# Editing a nanobody against a bacterial DUF7734 domain-containing protein

Target sequence: MVEVLGRLEQYSRRFPQEVLVLEAQVGDQQEQVMIFKGISSLLLGATAFDPDVPVLPDAAVLVSLDRLRSPYTPQQPQYLAQGLTPDAVETLLTAAGC

Starting nanobody: QVQLVESGGGLVQAGGSLRLSCAASGRNIDILSMGWFRQAPGKERDIVAAINFPLGRTYYADSVKGRFTISRDNAKNTVYLQMNSLKPEDTAVYYCNAKALDDDTGSAIYSWGQGTQVTVSS

Predicted starting complex, target first:
Amino acid sequence: MVEVLGRLEQYSRRFPQEVLVLEAQVGDQQEQVMIFKGISSLLLGATAFDPDVPVLPDAAVLVSLDRLRSPYTPQQPQYLAQGLTPDAVETLLTAAGC
Amino acid sequence: QVQLVESGGGLVQAGGSLRLSCAASGRNIDILSMGWFRQAPGKERDIVAAINFPLGRTYYADSVKGRFTISRDNAKNTVYLQMNSLKPEDTAVYYCNAKALDDDTGSAIYSWGQGTQVTVSS
Repeated sequence: MVEVLGRLEQYSRRFPQEVLVLEAQVGDQQEQVMIFKGISSLLLGATAFDPDVPVLPDAAVLVSLDRLRSPYTPQQPQYLAQGLTPDAVETLLTAAGC
Repeated sequence: QVQLVESGGGLVQAGGSLRLSCAASGRNIDILSMGWFRQAPGKERDIVAAINFPLGRTYYADSVKGRFTISRDNAKNTVYLQMNSLKPEDTAVYYCNAKALDDDTGSAIYSWGQGTQVTVSS
């Protein structure tokens, strides 16, 4: 997970018009992470604001990725891609040179 | 740096309402998330509500669901907390918190407000 997250952060710096939403499985729990302009943020709970808490543990398993166009419009979200699998994420990152 | 200016606290009777505001300012920053935490005397600081600025997704503590509403104004870098049906157990100092991107450095900035007292009398 750590390598893939770092590559996604690099991607998001190169494509600042995109907001990435990552879903990961951590044990029995799901975590959602927003990646925007190279910054990863937890979307759920108090830990989203604690710099001492890692965004994701090493054991986290990538489930899916959404690509959205910034700015986000709640009434008409502009998905560039939705529900990308881990293999599709690898293809995206490789094609972007990340 | 990110400076947070809180307003809207005060004394209110049980069942009443208050609206908290928190404005973020700083040079060359993008707000990513803002939220409200509260701390009663002798207790830990607990999250109340949070909002993600680009996506508008919200989080609420169970104790406030259905009574409190968080909202944002991206143009003003401002978060609001509408607190309805207030109870004595909502009495606390309420702290605004923000996570921002410093566009000059590419780094995340985490900032806390000074706090505003909310007191709910029976």

The site on the DUF7734 protein combined hydrophobic strand residues, including Val19, Met34, Phe36 and Ile39, with loops carrying Lys37, Leu43, Phe49 and Pro51. Residues are numbered sequentially along each chain, not by an antibody scheme. All complexes here were modeled, so the structures and binding outcomes are predictions rather than measurements.

Each design was built on, and compared with, the current lead, initially the starting nanobody. Edited residues are always the binder's.

## Pro54 to Arg

Pro54 in CDR2 rested against the target's Met34 and Phe36. With Arg there, the design was predicted to bind far more weakly and was dropped. It had no reliable pose, but a long, charged side chain probably suited this greasy patch poorly.

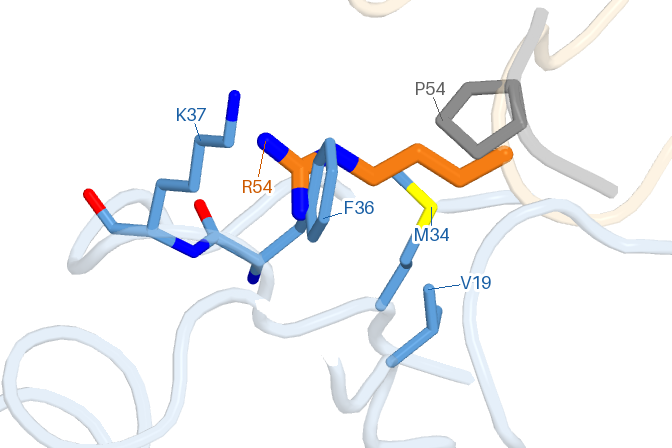
Pro54 to Arg, laid onto the earlier pose near target Met34 and Phe36, with the old side chain gray, the new one orange and target residues blue. Each close-up shows one of several predicted models, with close polar atoms joined by dashes; the description keeps to bonds found in a majority of the models.

## Leu55 to Trp, Leu101 to Asp, Tyr110 to Met

Leu55 touched the target's Val19, Met34, Leu43 and Tyr72, Leu101 its Lys37 and Ile39, and Tyr110 its Phe49 and Pro51. The combination underperformed badly in silico and was discarded. Three packing residues changed and no dependable pose emerged, so no single edit could be blamed.

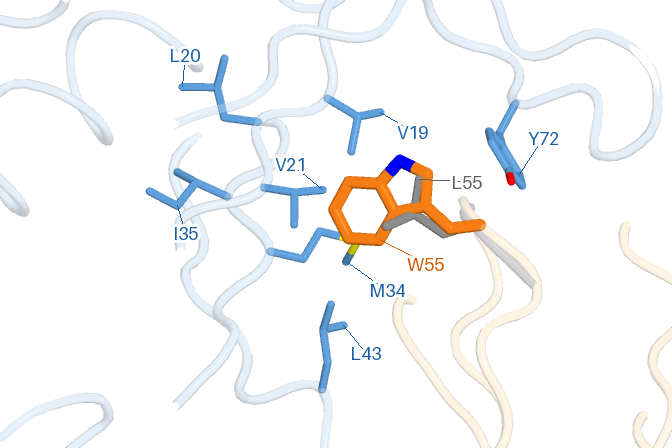
Leu55 to Trp, laid onto the earlier pose near target Val19, Met34, Leu43 and Tyr72.

## Leu55 to Val

This edit shortened only Leu55, which lay among the target's Val19, Met34, Leu43 and Tyr72. By the model, the design was less likely to bind, and Leu stayed. The pose was uncertain, though Val may have been too short to reach across that hydrophobic cluster.

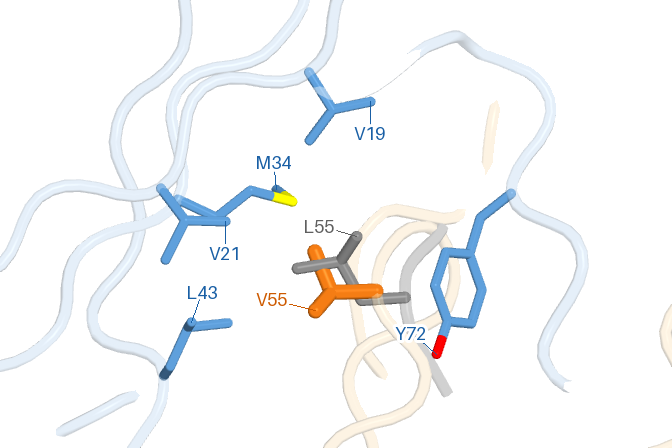
Leu55 to Val, with target Val19, Met34, Leu43 and Tyr72.

## Tyr59 to Asp

Tyr59 in CDR2 lay against the target's Gly45. The Asp variant was predicted to bind more tightly and became the current lead. Asp59 touched target Leu44 instead, and binder Pro54 picked up target Val19. No salt bridge appeared, so perhaps the smaller side chain simply let CDR2 settle better.

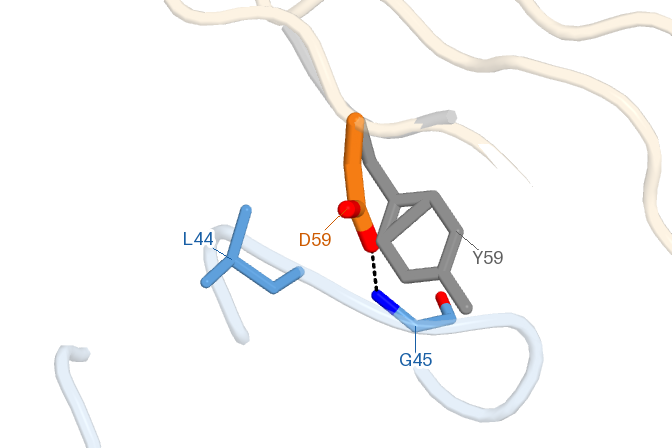
Tyr59 to Asp, with target Leu44 and Gly45.

## Gly106 to Arg

Gly106 in CDR3 only grazed the target's Ile39. The Arg design performed about the same in silico and was not kept. The new side chain sat near target Arg13, a like charge, apparently at little net cost.

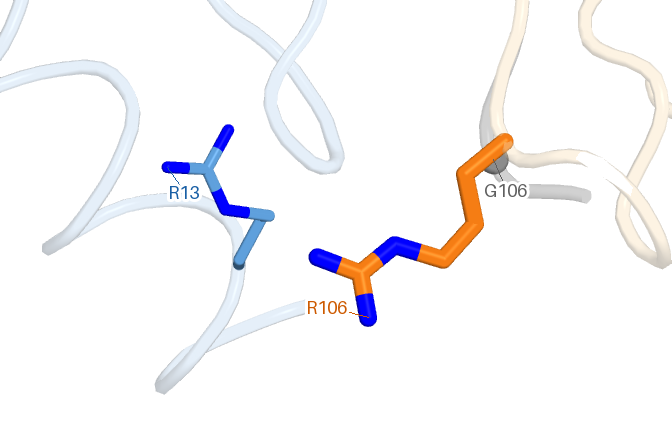
Gly106 to Arg, with target Arg13.

## Ser33 to Leu

Ser33 in CDR1 touched the target's Phe49. Leu outperformed it in silico and joined the current lead. It kept Phe49 and reached target Ala48, although binder Asn52 lost its packing against target Leu43. The larger nonpolar side chain likely covered this hydrophobic loop more fully.

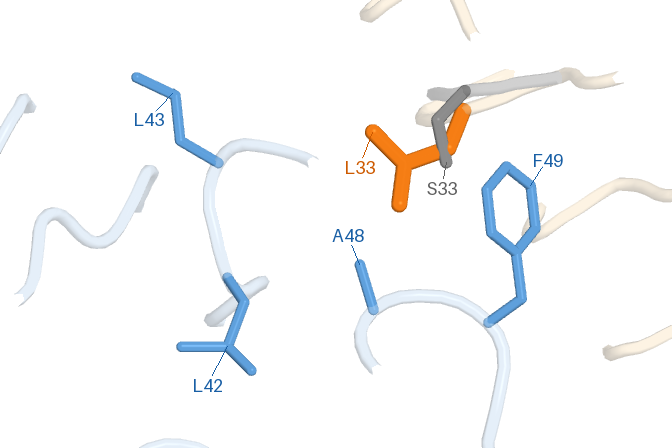
Ser33 to Leu, with target Leu43, Ala48 and Phe49.

## Asp30 to Tyr, Leu32 to Ser, Asn97 to Gly

Asp30 formed a salt bridge with the target's Lys37, Leu32 sat against its Met34, Phe36 and Ile39, and Asn97 met its Phe49. This design was much less likely to bind, by the model, and was set aside. No trustworthy pose resulted. The edits removed a charge and two packing side chains, and any of those losses might have mattered.

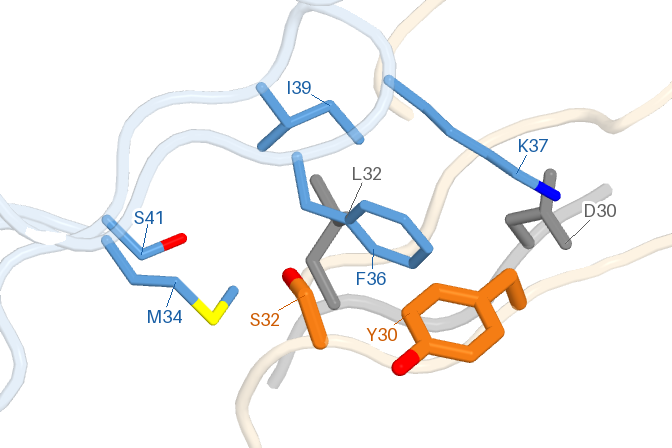
Leu32 to Ser and Asp30 to Tyr, with target Met34, Phe36, Lys37 and Ile39.

## Leu32 to Trp

Here Leu32, nestled against the target's Met34, Phe36 and Ile39, was enlarged. Predicted binding was far weaker, so Leu remained. Trp kept those neighbors and added target Ser41, but binder Asn52, Pro54 and Leu55 lost target Met34, Phe36 and Val19, respectively. The bulky ring seemed to have levered CDR2 away from the surface.

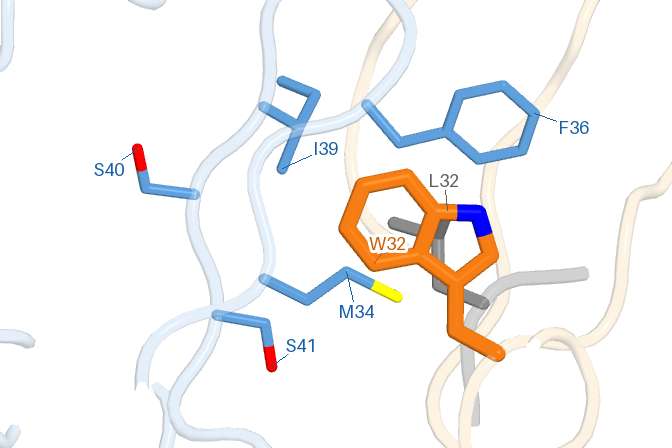
Leu32 to Trp, with target Met34, Phe36, Ile39 and Ser41.

## Asn52 to Trp

Asn52 in CDR2 touched the target's Met34 and hydrogen-bonded to the backbone of its Leu43. Trp left predicted binding essentially unchanged and was not adopted in this round.

The ring spread over target Gln32, Val33, Met34, Leu42 and Leu43, and the residue hydrogen-bonded to the backbone of Ser41 and Leu42. Nearby contacts shifted both ways: binder Leu33 gained target Leu43, for example, while binder Leu32 lost target Met34. The gains and losses may have canceled.

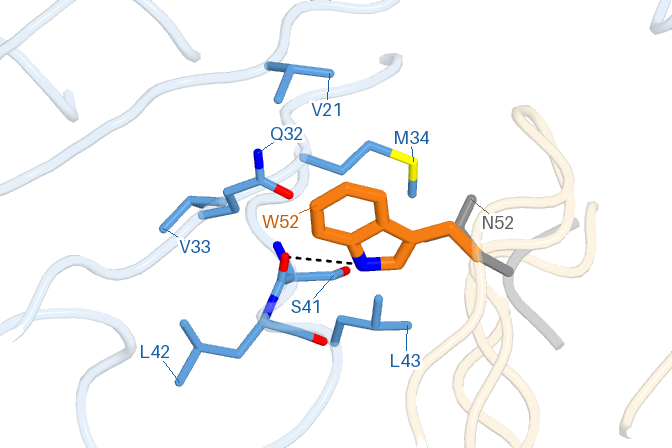
Asn52 to Trp, with target Gln32, Val33, Met34, Ser41, Leu42 and Leu43.

## Asn97 to Arg

Asn97 in CDR3 leaned on the target's Phe49. With Arg, the model rated the design more likely to bind, and it became the current lead. Arg97 kept the packing and added a hydrogen bond to the Phe49 backbone, while binder Ile47 also reached Phe49. Arg's length probably let it lie against the residue while donating that bond.

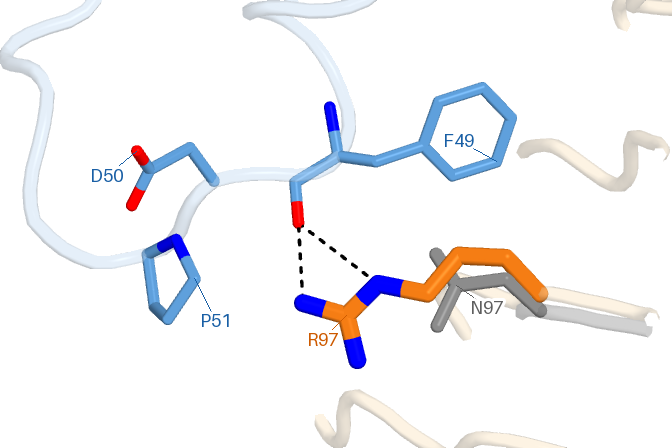
Asn97 to Arg, with target Phe49, Asp50 and Pro51.

## Ala50 to Tyr, Leu55 to Trp, Tyr110 to Ala

Ala50 and Tyr110 both contacted the target's Phe49, Tyr110 also met its Pro51, and Leu55 now touched its Val19, Val21 and Met34. The design underperformed by a wide margin in silico and went no further. It could not be placed with confidence. Crowding at 50 or 55 and lost aromatic packing at 110 were all plausible causes.

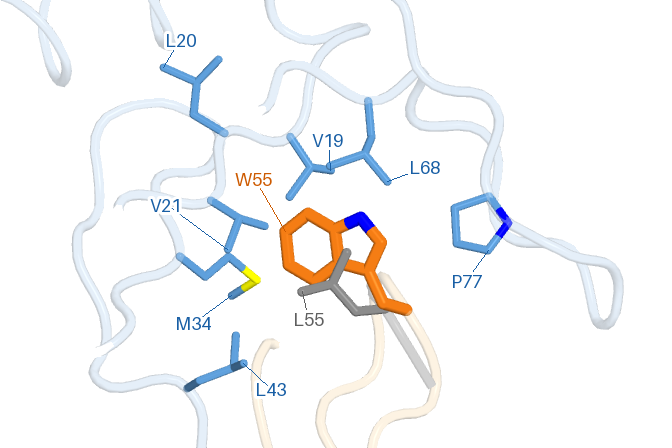
Leu55 to Trp, laid onto the earlier pose near target Val19, Val21 and Met34.

## Asp30 to Glu

Asp30 in CDR1 paired with the target's Lys37. The Glu variant was about as likely to bind, by the model, so the current lead stood. Glu kept the salt bridge and added packing on target Phe36 and Lys37, suggesting that either acid could serve.

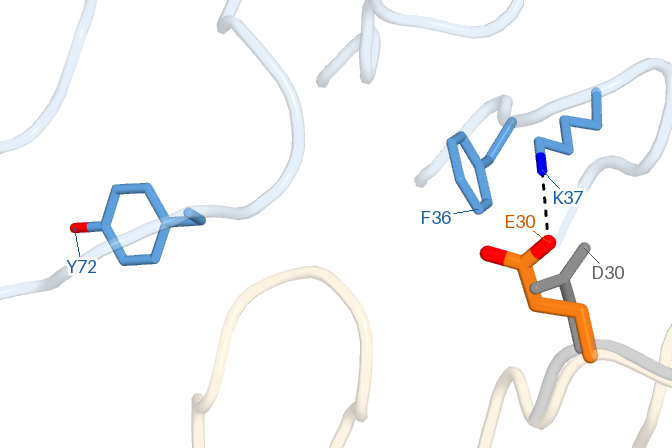
Asp30 to Glu, with target Phe36 and Lys37.

## Leu32 to Ser

This time Leu32, still against the target's Met34, Phe36 and Ile39, was changed to Ser alone. The design was predicted to bind much more weakly and was rejected. Ser only brushed target Met34 and Ser41, presumably leaving the hydrophobic patch unfilled. Together with the Trp result, this pointed to a need for a medium-sized nonpolar side chain.

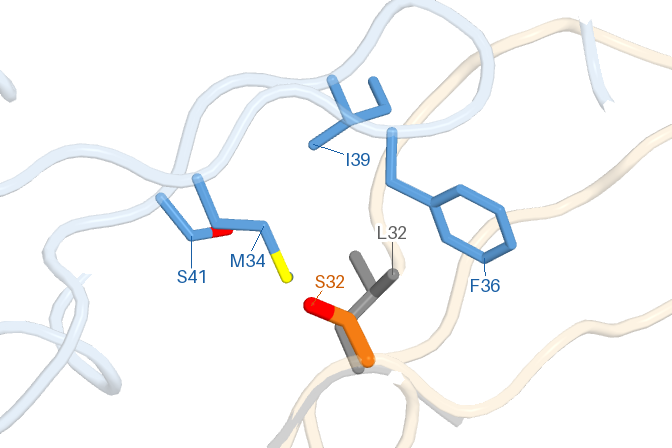
Leu32 to Ser, with target Met34, Phe36, Ile39 and Ser41.

## Asp30 to Ser, Asn52 to Gln, Arg57 to Lys

Asp30 held the salt bridge to the target's Lys37, Asn52 met its Met34 and Leu43 backbone, and Arg57 rested on its Leu43. The trio underperformed heavily in silico and was not carried forward.

Ser30 lost the salt bridge and Gln52 the backbone hydrogen bond, while Lys57 gained a hydrogen bond to target Gln32. The lost polar interactions were likely contributors, though their effects could not be separated.

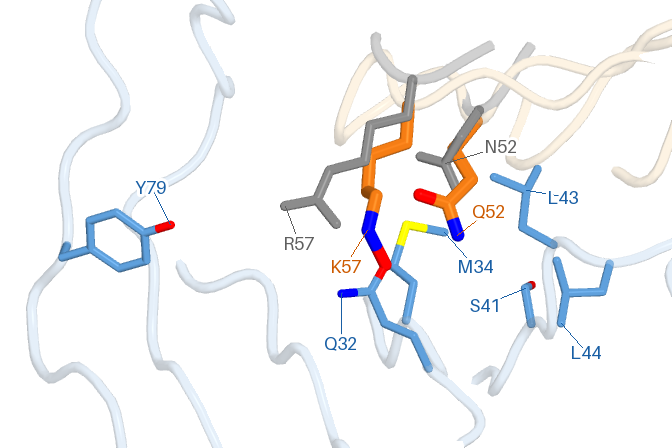
Asn52 to Gln and Arg57 to Lys, with target Gln32, Met34 and Leu43.

## Asp30 to Glu, Asn52 to Trp, Ser107 to Thr

Asp30 paired with the target's Lys37, Asn52 engaged its Met34 and Leu43, and Ser107 in CDR3 skimmed its Ile39. This combination was predicted to bind more tightly and took over as the current lead.

Glu30 kept the salt bridge and touched target Phe36. Trp52 made the same broad contacts and backbone bonds as before, now also reaching target Val21, while Thr107 still hardly met the target. Glu30 and Trp52 had each been neutral alone, the latter before Arg97 arrived, and Thr107 was never tested alone, so the gain could not be assigned to one edit.

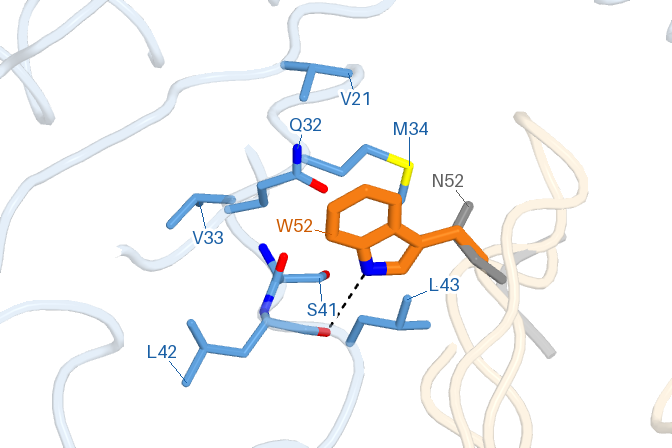
Asn52 to Trp, with target Val21, Gln32, Val33, Met34, Leu42 and Leu43.

## Leu33 to Ile

Leu33 now spanned the target's Leu43, Ala48 and Phe49. Its isomer Ile was predicted to bind more weakly, and Leu was retained. Ile lost target Ala48, just as Ser had lacked it, although binder Leu55 gained target Leu68. Branching closer to the backbone probably gave Ile a poorer fit.

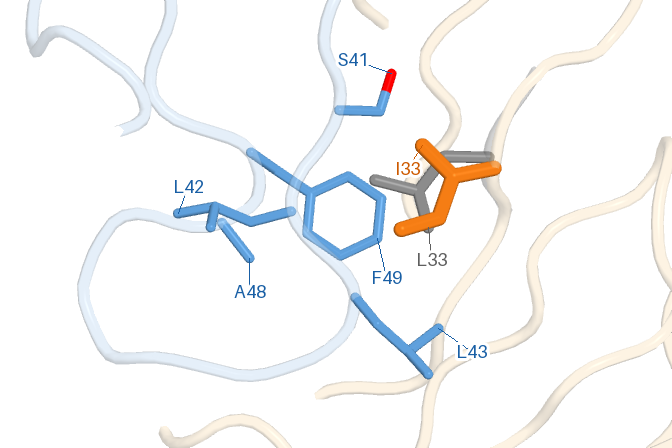
Leu33 to Ile, with target Leu43, Ala48 and Phe49.

## The final design and what the target favors

The best design carried Asp30 to Glu, Ser33 to Leu, Asn52 to Trp, Tyr59 to Asp, Asn97 to Arg and Ser107 to Thr. It far outperformed the starting nanobody in silico, with a confidently modeled interface.

Final sequence: QVQLVESGGGLVQAGGSLRLSCAASGRNIEILLMGWFRQAPGKERDIVAAIWFPLGRTDYADSVKGRFTISRDNAKNTVYLQMNSLKPEDTAVYYCRAKALDDDTGTAIYSWGQGTQVTVSS

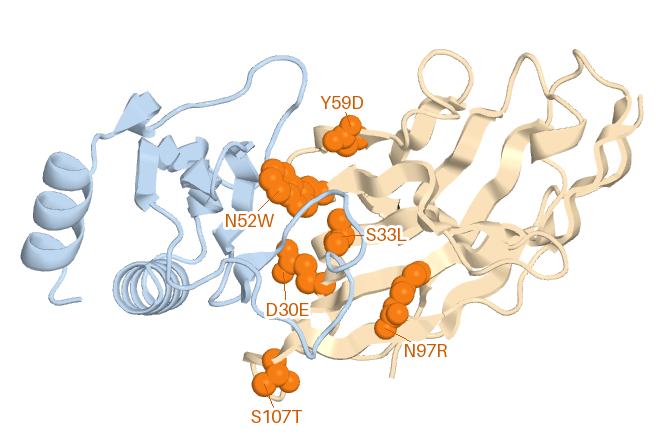
The final complex, with the target pale blue, the binder pale orange and side chains that differ from the start as orange spheres.

The predictions favor closely fitted hydrophobic side chains over the target's Val19, Met34, Phe36 and Ile39, supplied by binder Leu32, Pro54 and Leu55. Around target Phe49, they favor Leu at binder position 33 to reach Ala48, and Arg at 97 to bond with the backbone. Binder Tyr110, Leu101 and Lys99 also contribute contacts, though none was tested alone.

Elsewhere, the models favor Asp over Tyr at binder position 59, accept Trp at 52, and accept either acid at 30 facing target Lys37. They argue against Ser or Trp at 32, Ile at 33, Arg at 54 and Val at 55. Trp at 55 and loss of the acid at 30 also warrant caution, though both appeared only in combinations.